Substitutions in a minibinder against an Actinoalloteichus thioredoxin family protein

The target was a thioredoxin family protein from Actinoalloteichus.

Target sequence: MTGLPERVRELAARLLAEPEEDGRPATVALVQLSSTFCAPCRHTRVVLARLARSTPGLRHTELDLGSAPEVGERLRVSRTPTTLVLRADGTEAFRFAGVPKGEALAEALAPLLAPPPPAAGPT

Starting binder sequence: NEEFFEFSEEAEEVLLEMIEYFEDNEDPYDKFEKRVLKKFLKEKGVDEKEIEAYLENEENMERLFDKLLKEDEDFIKLLRKVLKSQ

The two are predicted to dock like this:
């Protein structure tokens, strides 16, 4: 079974390569698949970029399917934007098309970003 | 990789405001964008027939909208004004 296209895996690996400022690893990649002259792609870019900036461990990048049509074909992407939500190990957790509602997306991402439970904790 | 998020912080905020607005209104993005561009171009003195002809091409519309978001503070102010009056 082939997984994600190599270009997507390499892009995600590069995106997650640098740890957060506090040394914690980045754990979720948002790979937005876009086309040229696409208003929903612009809006999605802004939503995802802002969410990534405000959410430790979450990174966002964009891939233009016009420059990588084989990616769209292999992933069977029929509309843009389509965003792949990838774990640090390169596996796809889920994907969505269109402009996400930021709050709903943040809720869907939370299980993927959750730190391990704290050791019995200080408060 | 291209720099897909070249928009200023102010332009990003406006786009987020647009998204929140559209959740409640079912307004298509391209219809809204055309409306704002038409208003802006009319304020600049462009003839309405020329505006309509130019903006019928969706690539023209999207290219102009992106350009103005990146470069024109008056456009950003108009866009916010329109969002608040809706």
């Amino acid at each position: 079974m082939t997984g994600l296209p190599e270009r997507v895996r390499e892009l995600a690996a590069r995106l997650l390569a640098e740890p957060e400022e506090d040394g914690r690893p980045a754990t979720v990649a948002l790979v937005q698949l876009s086309s040229t002259f696409c208003a929903p792609c612009r809006h999605t870019r802004v939503v995802l970029a802002r969410l990534a900036r405000s959410t430790p461990g979450l990174r966002h990048t964009e891939l233009d399917l016009g420059s990588a049509p084989e990616v769209g074909e292999r992933l069977r992407v029929s509309r843009t934007p389509t965003t792949l939500v990838l774990r640090a190990d390169g596996t796809e957790a889920f994907r969505f098309a269109g402009v996400p509602k930021g709050e709903a997306l943040a809720e869907a991402l939370a299980p993927l970003l959750a730190p391990p439970p704290p050791a019995a904790g200080p408060t | 990789n291209e720099e897909f998020f070249e928009f200023s912080e102010e332009a990003e905020e406006v786009l987020l405001e647009m998204i929140e607005y559209f959740e409640d209104n079912e307004d298509p993005y391209d219809k809204f964008e055309k409306r704002v561009l038409k208003k802006f171009l009319k304020e600049k003195g462009v003839d309405e027939k020329e505006i309509e002809a130019y903006l019928e091409n969706e690539e023209n519309m999207e290219r102009l909208f992106d350009k103005l978001l990146k470069e024109d503070e008056d456009f950003i102010k108009l866009l916010r004004k329109v969002l608040k009056s809706q």

All structures and binding outcomes described here were computed, not measured.

The first variant changed the binder's Glu3, in a loop, to Pro and Glu13, in helix 1, to Asp. The starting design had no reliable placement on the target, so neither glutamate had known contacts. With these substitutions, predicted affinity rose, and the variant became the template, the best design so far and the basis for further changes. Asp13 formed a salt bridge with the target's Arg50, while Pro3 made no lasting contact. The bridge may have helped, but the two substitutions were not tested separately.

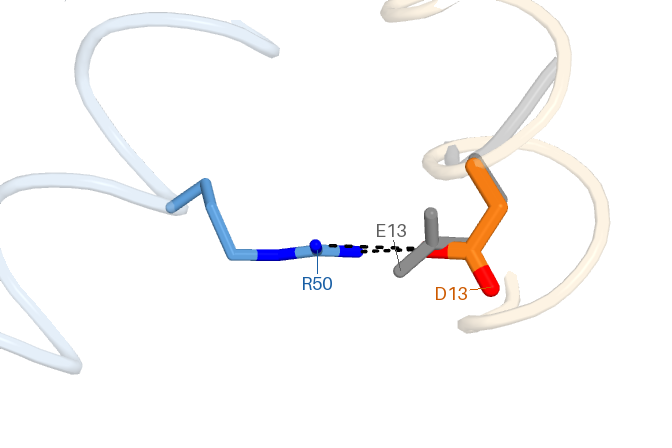
Glu13 to Asp beside the target's Arg50, with the old side chain in gray, the new one in orange and target residues in blue. These views use one predicted model apiece and draw its polar contacts as dashes; the text counts only contacts that most of the models share.

Next, Glu12 in helix 1 was changed to Asp. The glutamate had rested on the target's Val46 and formed salt bridges with its Arg50 and Arg53. Predicted affinity fell sharply, and the template was kept. The binder could no longer be placed with confidence. Aspartate has the same charge but is one carbon shorter, so reach was probably what mattered.

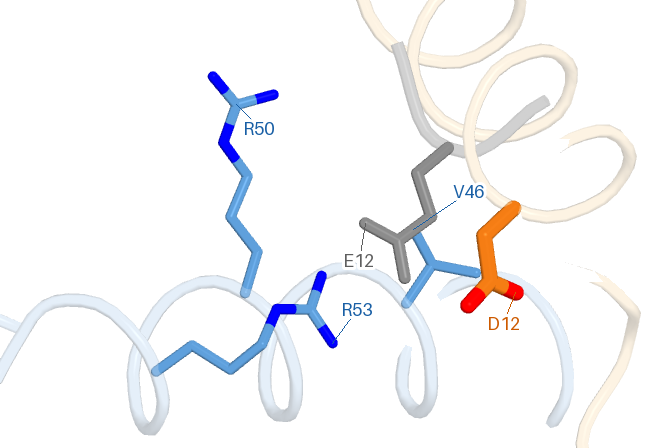
Glu12 to Asp, with the target's Val46, Arg50 and Arg53.

Glu59, in helix 4, lay against the target's loop residue Phe37 and was changed to Tyr. Compared with the template, this was predicted to reduce affinity, and it was dropped. The model gave no dependable binding position, so there were no contacts to explain the loss.

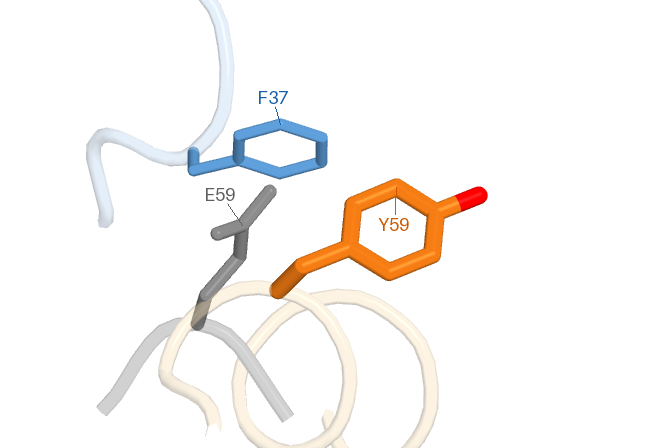
Glu59 to Tyr, with the target's Phe37.

Leu15 to Ile altered a helix 1 residue that packed against the target's Arg42 and Val46. The predicted result was far better, and this variant became the template. Ile15 kept both contacts and added the target's His43. The binder's Phe22 also reached His43, its Glu12 settled against Arg50, and its Ile19 moved from Val47 to Val99. Binder Leu16 lost Val47, and Glu33 lost a hydrogen bond to His43. Isoleucine branches closer to the backbone than leucine, which may have seated helix 1 more snugly against the target's helix.

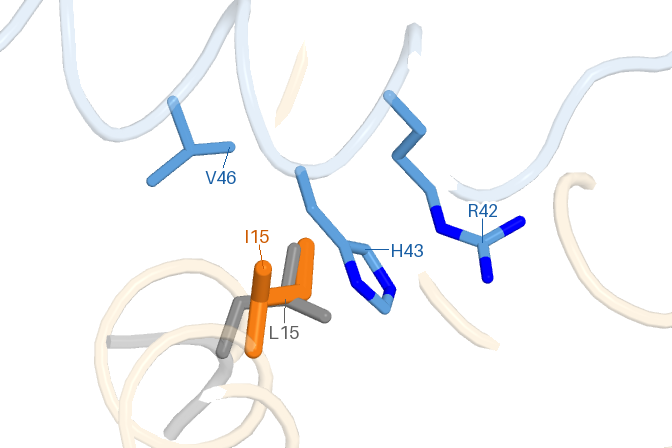
Leu15 to Ile, with the target's Arg42, His43 and Val46.

Glu17, a helix 1 residue with no stable target contact, was changed to Leu. This form was predicted to perform better than the template and replaced it. Leu17 made no stable contact either, but the binder's Met18 now touched the target's His43, and Asp13 lost its bridge to the target's Arg50. Any benefit was presumably indirect, perhaps through leucine's strong tendency to form helix.

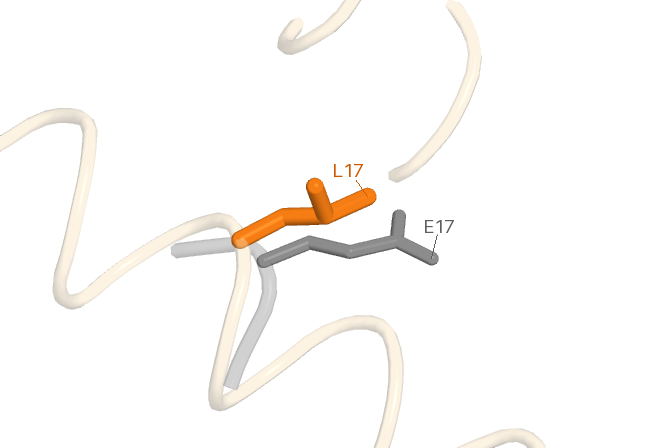
Glu17 to Leu, with no target residue near enough to be shown.

Glu59 to Tyr was tried on this newer template, where the glutamate still lay against the target's Phe37. The binder's predicted affinity fell, and Glu59 was retained. This time Tyr59 did pack against Phe37, so the contacts did not account for the decline. An aromatic partner for an aromatic target residue had helped on neither template.

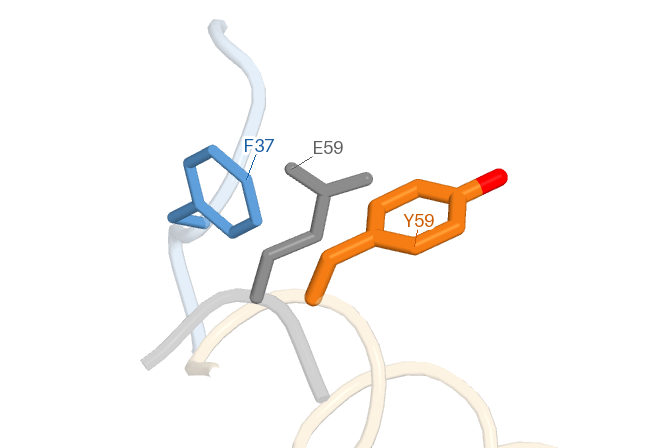
Glu59 to Tyr on the newer template, with the target's Phe37.

The binder's Phe7, in the loop before helix 1, covered the target's Arg42 and Val46 and was changed to Leu. With this substitution, predicted affinity went down, and the template stood. Leu7 only grazed Val46. At the target's Arg45, the binder's Phe4 gained a contact and Glu6 lost a salt bridge. Leucine was probably too small to span the surface that the ring had covered.

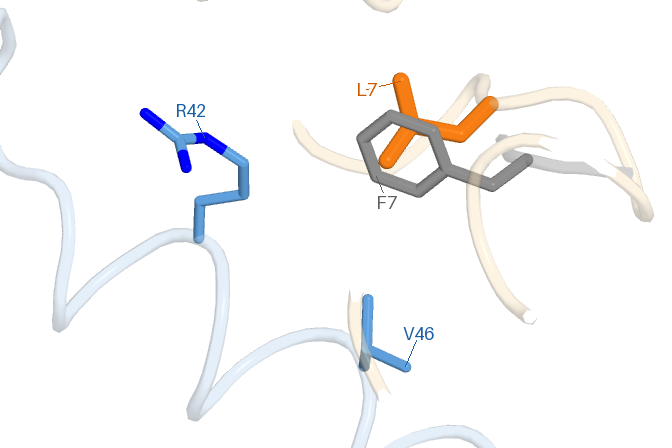
Phe7 to Leu, with the target's Arg42 and Val46.

Phe65 to Ile altered a helix 4 residue that packed against the target's Arg42. It was predicted to reduce affinity greatly and was not kept. Ile65 scarcely reached Arg42. The binder's Glu6 and Met18 lost the target's Arg45 and His43, respectively, although Asp13 regained Arg50 and Leu16 gained Val46. A flat aromatic ring can lie along an arginine side chain, and the smaller isoleucine probably could not replace that support.

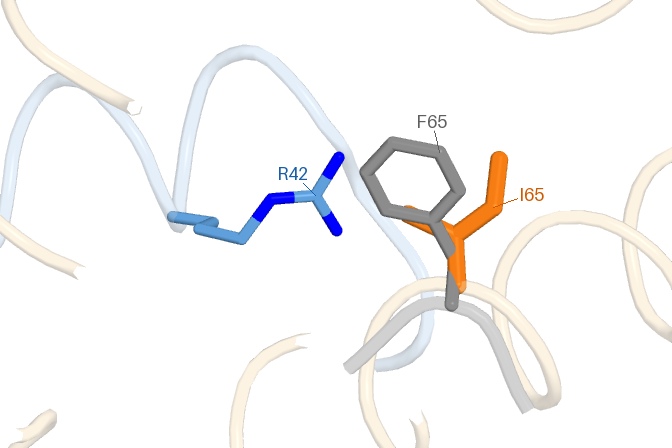
Phe65 to Ile, with the target's Arg42.

Glu23, in helix 1, only brushed the target's Lys101 and was changed to Tyr. The prediction was about equivalent to that for the template, which remained in place. Tyr23 packed against Lys101 and hydrogen-bonded to the target backbone at Val99 and Lys101. These bonds may merely have replaced bonds to water at an exposed loop.

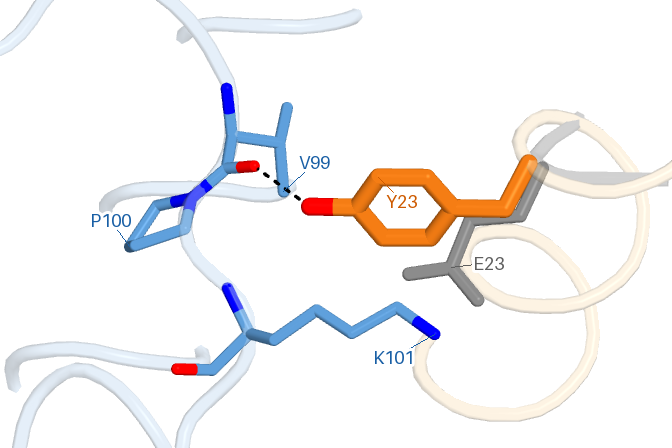
Glu23 to Tyr, with the target's Val99, Pro100 and Lys101.

Ile19, in helix 1, touched the target's His43 and Val99 and was changed to Val. The Val19 form was predicted to outperform the template and took its place. Although smaller, valine kept both contacts and added the target's Val47. The binder's Leu16 also gained Val46 and Val47, and Asp13 bridged to Arg50 again. Removing a methyl group apparently let the helices sit closer together.

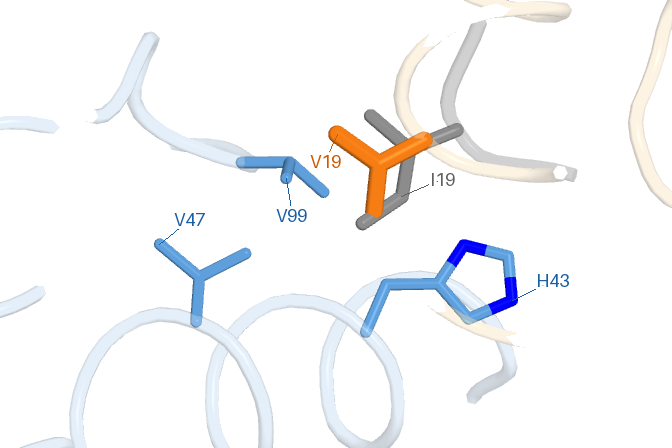
Ile19 to Val, with the target's His43, Val47 and Val99.

Leu69, another helix 4 residue against the target's Arg42, was changed to Phe. The modification brought a large fall in predicted affinity and was discarded. Phe69 still touched Arg42, but the binder's Asp13, Leu16 and Glu62 lost the target's Arg50, Val47 and Phe37, respectively. Such scattered losses suggested that the larger ring had pushed the binder out of position.

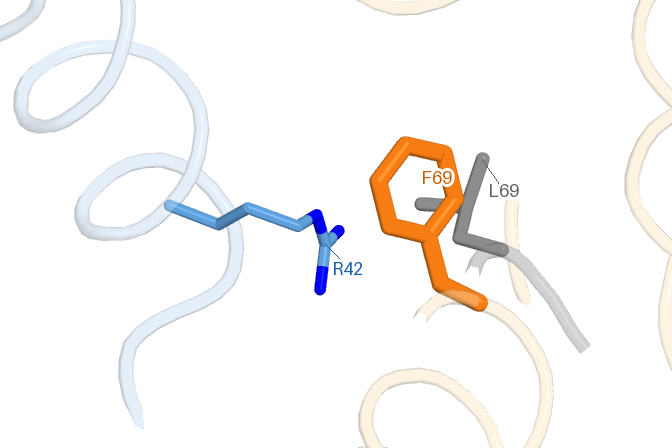
Leu69 to Phe, with the target's Arg42.

Lys70, in helix 4, had no regular contact with the target and was changed to Ala. Predicted affinity stayed about where it was, and the template was unchanged. Ala70 likewise stayed clear of the target. The binder's Glu9 gained a backbone hydrogen bond to the target's Arg50, while Phe7 lost Val46. The lysine seemed to contribute little.

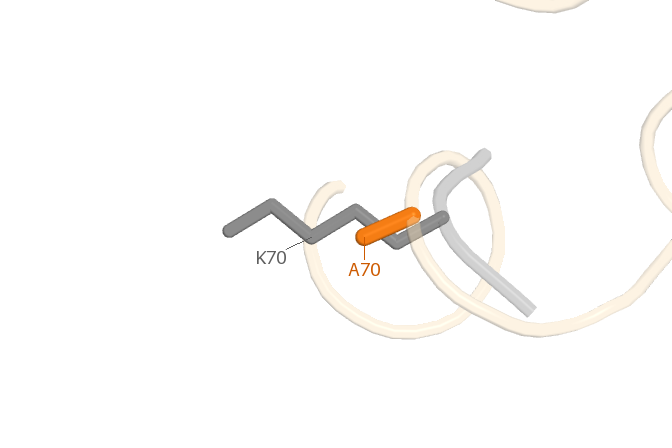
Lys70 to Ala, with no target residue within drawing range.

Glu23 to Tyr was then combined with Phe65 to Ile. In the template, Glu23 skimmed the target's Pro100 and Lys101, and Phe65 lay on its Arg42. The pair was predicted to reduce affinity and was not adopted. Tyr23 packed against Pro100 and Lys101 and hydrogen-bonded to the backbone from Val99 to Lys101, and the binder's Glu62 gained the target's Ala39. Ile65 again hardly touched Arg42. The earlier single substitutions pointed to Ile65 as the likely cause.

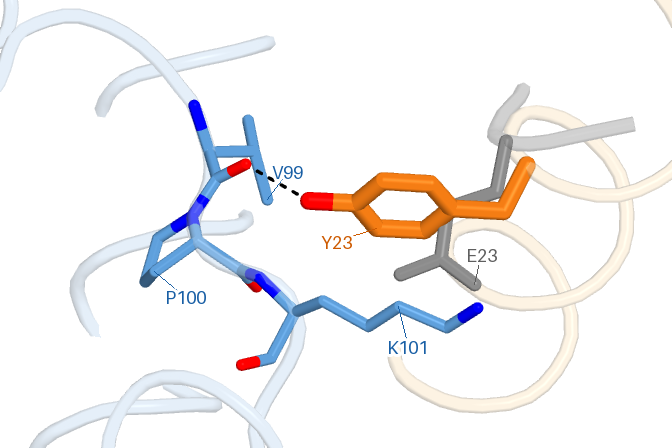
Glu23 to Tyr in the variant also carrying Ile65, with the target's Val99, Pro100 and Lys101.

Glu23 to Tyr was also made alone on this template, replacing the same faint contacts with the target's Pro100 and Lys101. The predicted result was roughly equivalent, so Glu23 stayed. Tyr23 packed against Lys101 without the backbone hydrogen bonds, and the binder's Val19 lost the target's Val47. This supported attributing the preceding decline to Ile65.

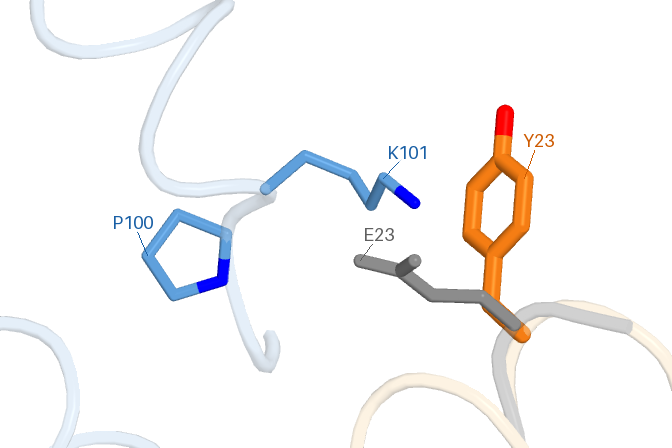
Glu23 to Tyr alone, with the target's Pro100 and Lys101.

Another variant paired Glu23 to Tyr with Asp74 to Glu. Glu23 had lightly touched the same target loop, while Asp74, in helix 5, had no persistent contact. This form was predicted to perform on a par with the template and was not carried forward. Tyr23 packed against the loop and hydrogen-bonded to its backbone, and Glu74 stayed off the target. The binder's Phe5 gained the target's Arg53, and Glu9 and Glu12 made new contacts with Arg50, but Val19 again lost Val47. The gains and the loss may have offset each other.

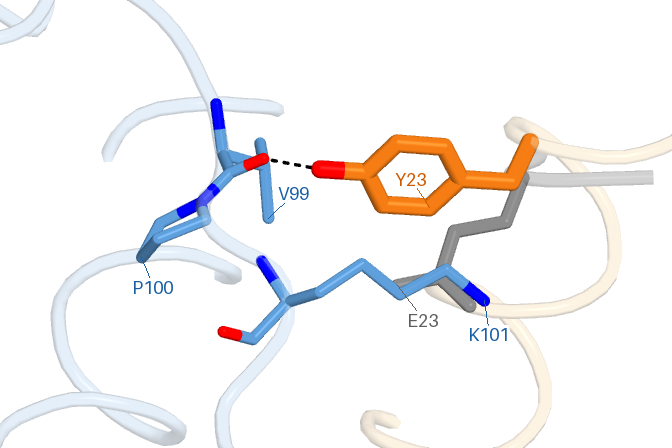
Glu23 to Tyr in the variant also carrying Glu74, with the target's Val99, Pro100 and Lys101.

Ile15 to Val was made together with Glu33 to Ala. Ile15 had packed against the target's Arg42, His43 and Val46, and Glu33, in helix 2, had formed a salt bridge with Arg42. Through these substitutions, predicted affinity declined, and the template was retained. Neither new residue held Arg42, although Val15 kept His43 and Val46. The binder's Met18 and Phe22 lost His43, its Tyr29 lost Pro40 but hydrogen-bonded to Arg42, and its Glu9 gained a backbone hydrogen bond to Arg50. A looser hold on Arg42 and His43 was a plausible cause, but neither substitution could be singled out.

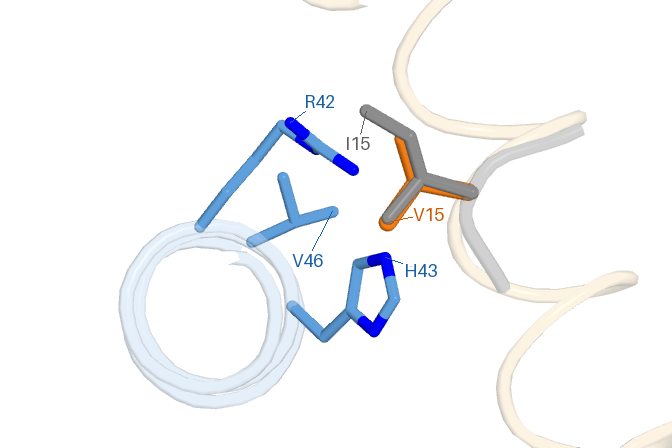
Ile15 to Val in the variant also carrying Ala33, with the target's Arg42, His43 and Val46.

The best design overall carried Glu3 to Pro, Glu13 to Asp, Leu15 to Ile, Glu17 to Leu and Ile19 to Val. It had a confidently modelled interface and was predicted to bind far better than the starting design.

Final binder sequence: NEPFFEFSEEAEDVILLMVEYFEDNEDPYDKFEKRVLKKFLKEKGVDEKEIEAYLENEENMERLFDKLLKEDEDFIKLLRKVLKSQ

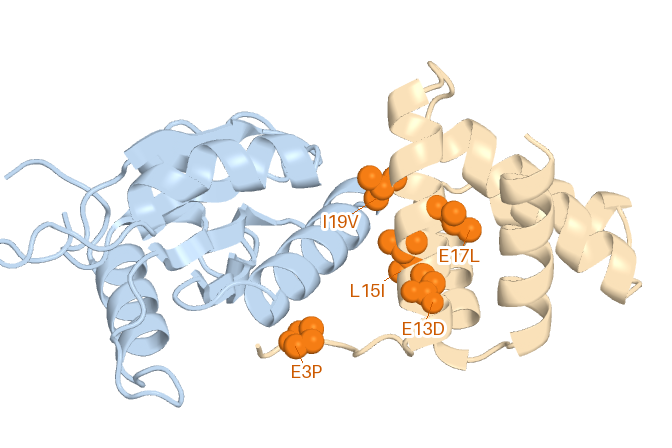
The final complex, with the target in pale blue, the binder in pale orange and side chains that differ from the start as orange spheres.

The predictions favored a binder whose first helix fitted closely against the target's His43, Val46 and Val47. Branched hydrophobic residues of the right size did best there, Ile at binder position 15 and Val at 19, flanked by Leu16, Met18 and Phe22. The target's Arg50 and Arg53 called for the full reach of the binder's Glu12, with Asp13 as a less constant partner. The target's Arg42 was best enclosed by the binder's aromatic Phe7 and Phe65 and aliphatic Leu69, with salt bridges from Glu33 and Asp66. Binder Tyr29 covered the target's Ala39 and Pro40, and binder Glu59, Glu62 and Arg63 lay against its Phe37.

The predictions disfavored shortening the binder's Glu12, replacing the rings at positions 7 and 65 with aliphatic side chains, putting aromatics at 59 or 69, and trimming 15 and 33 together. Extra contacts from position 23 to the target's Val99 to Lys101 loop brought no clear predicted gain.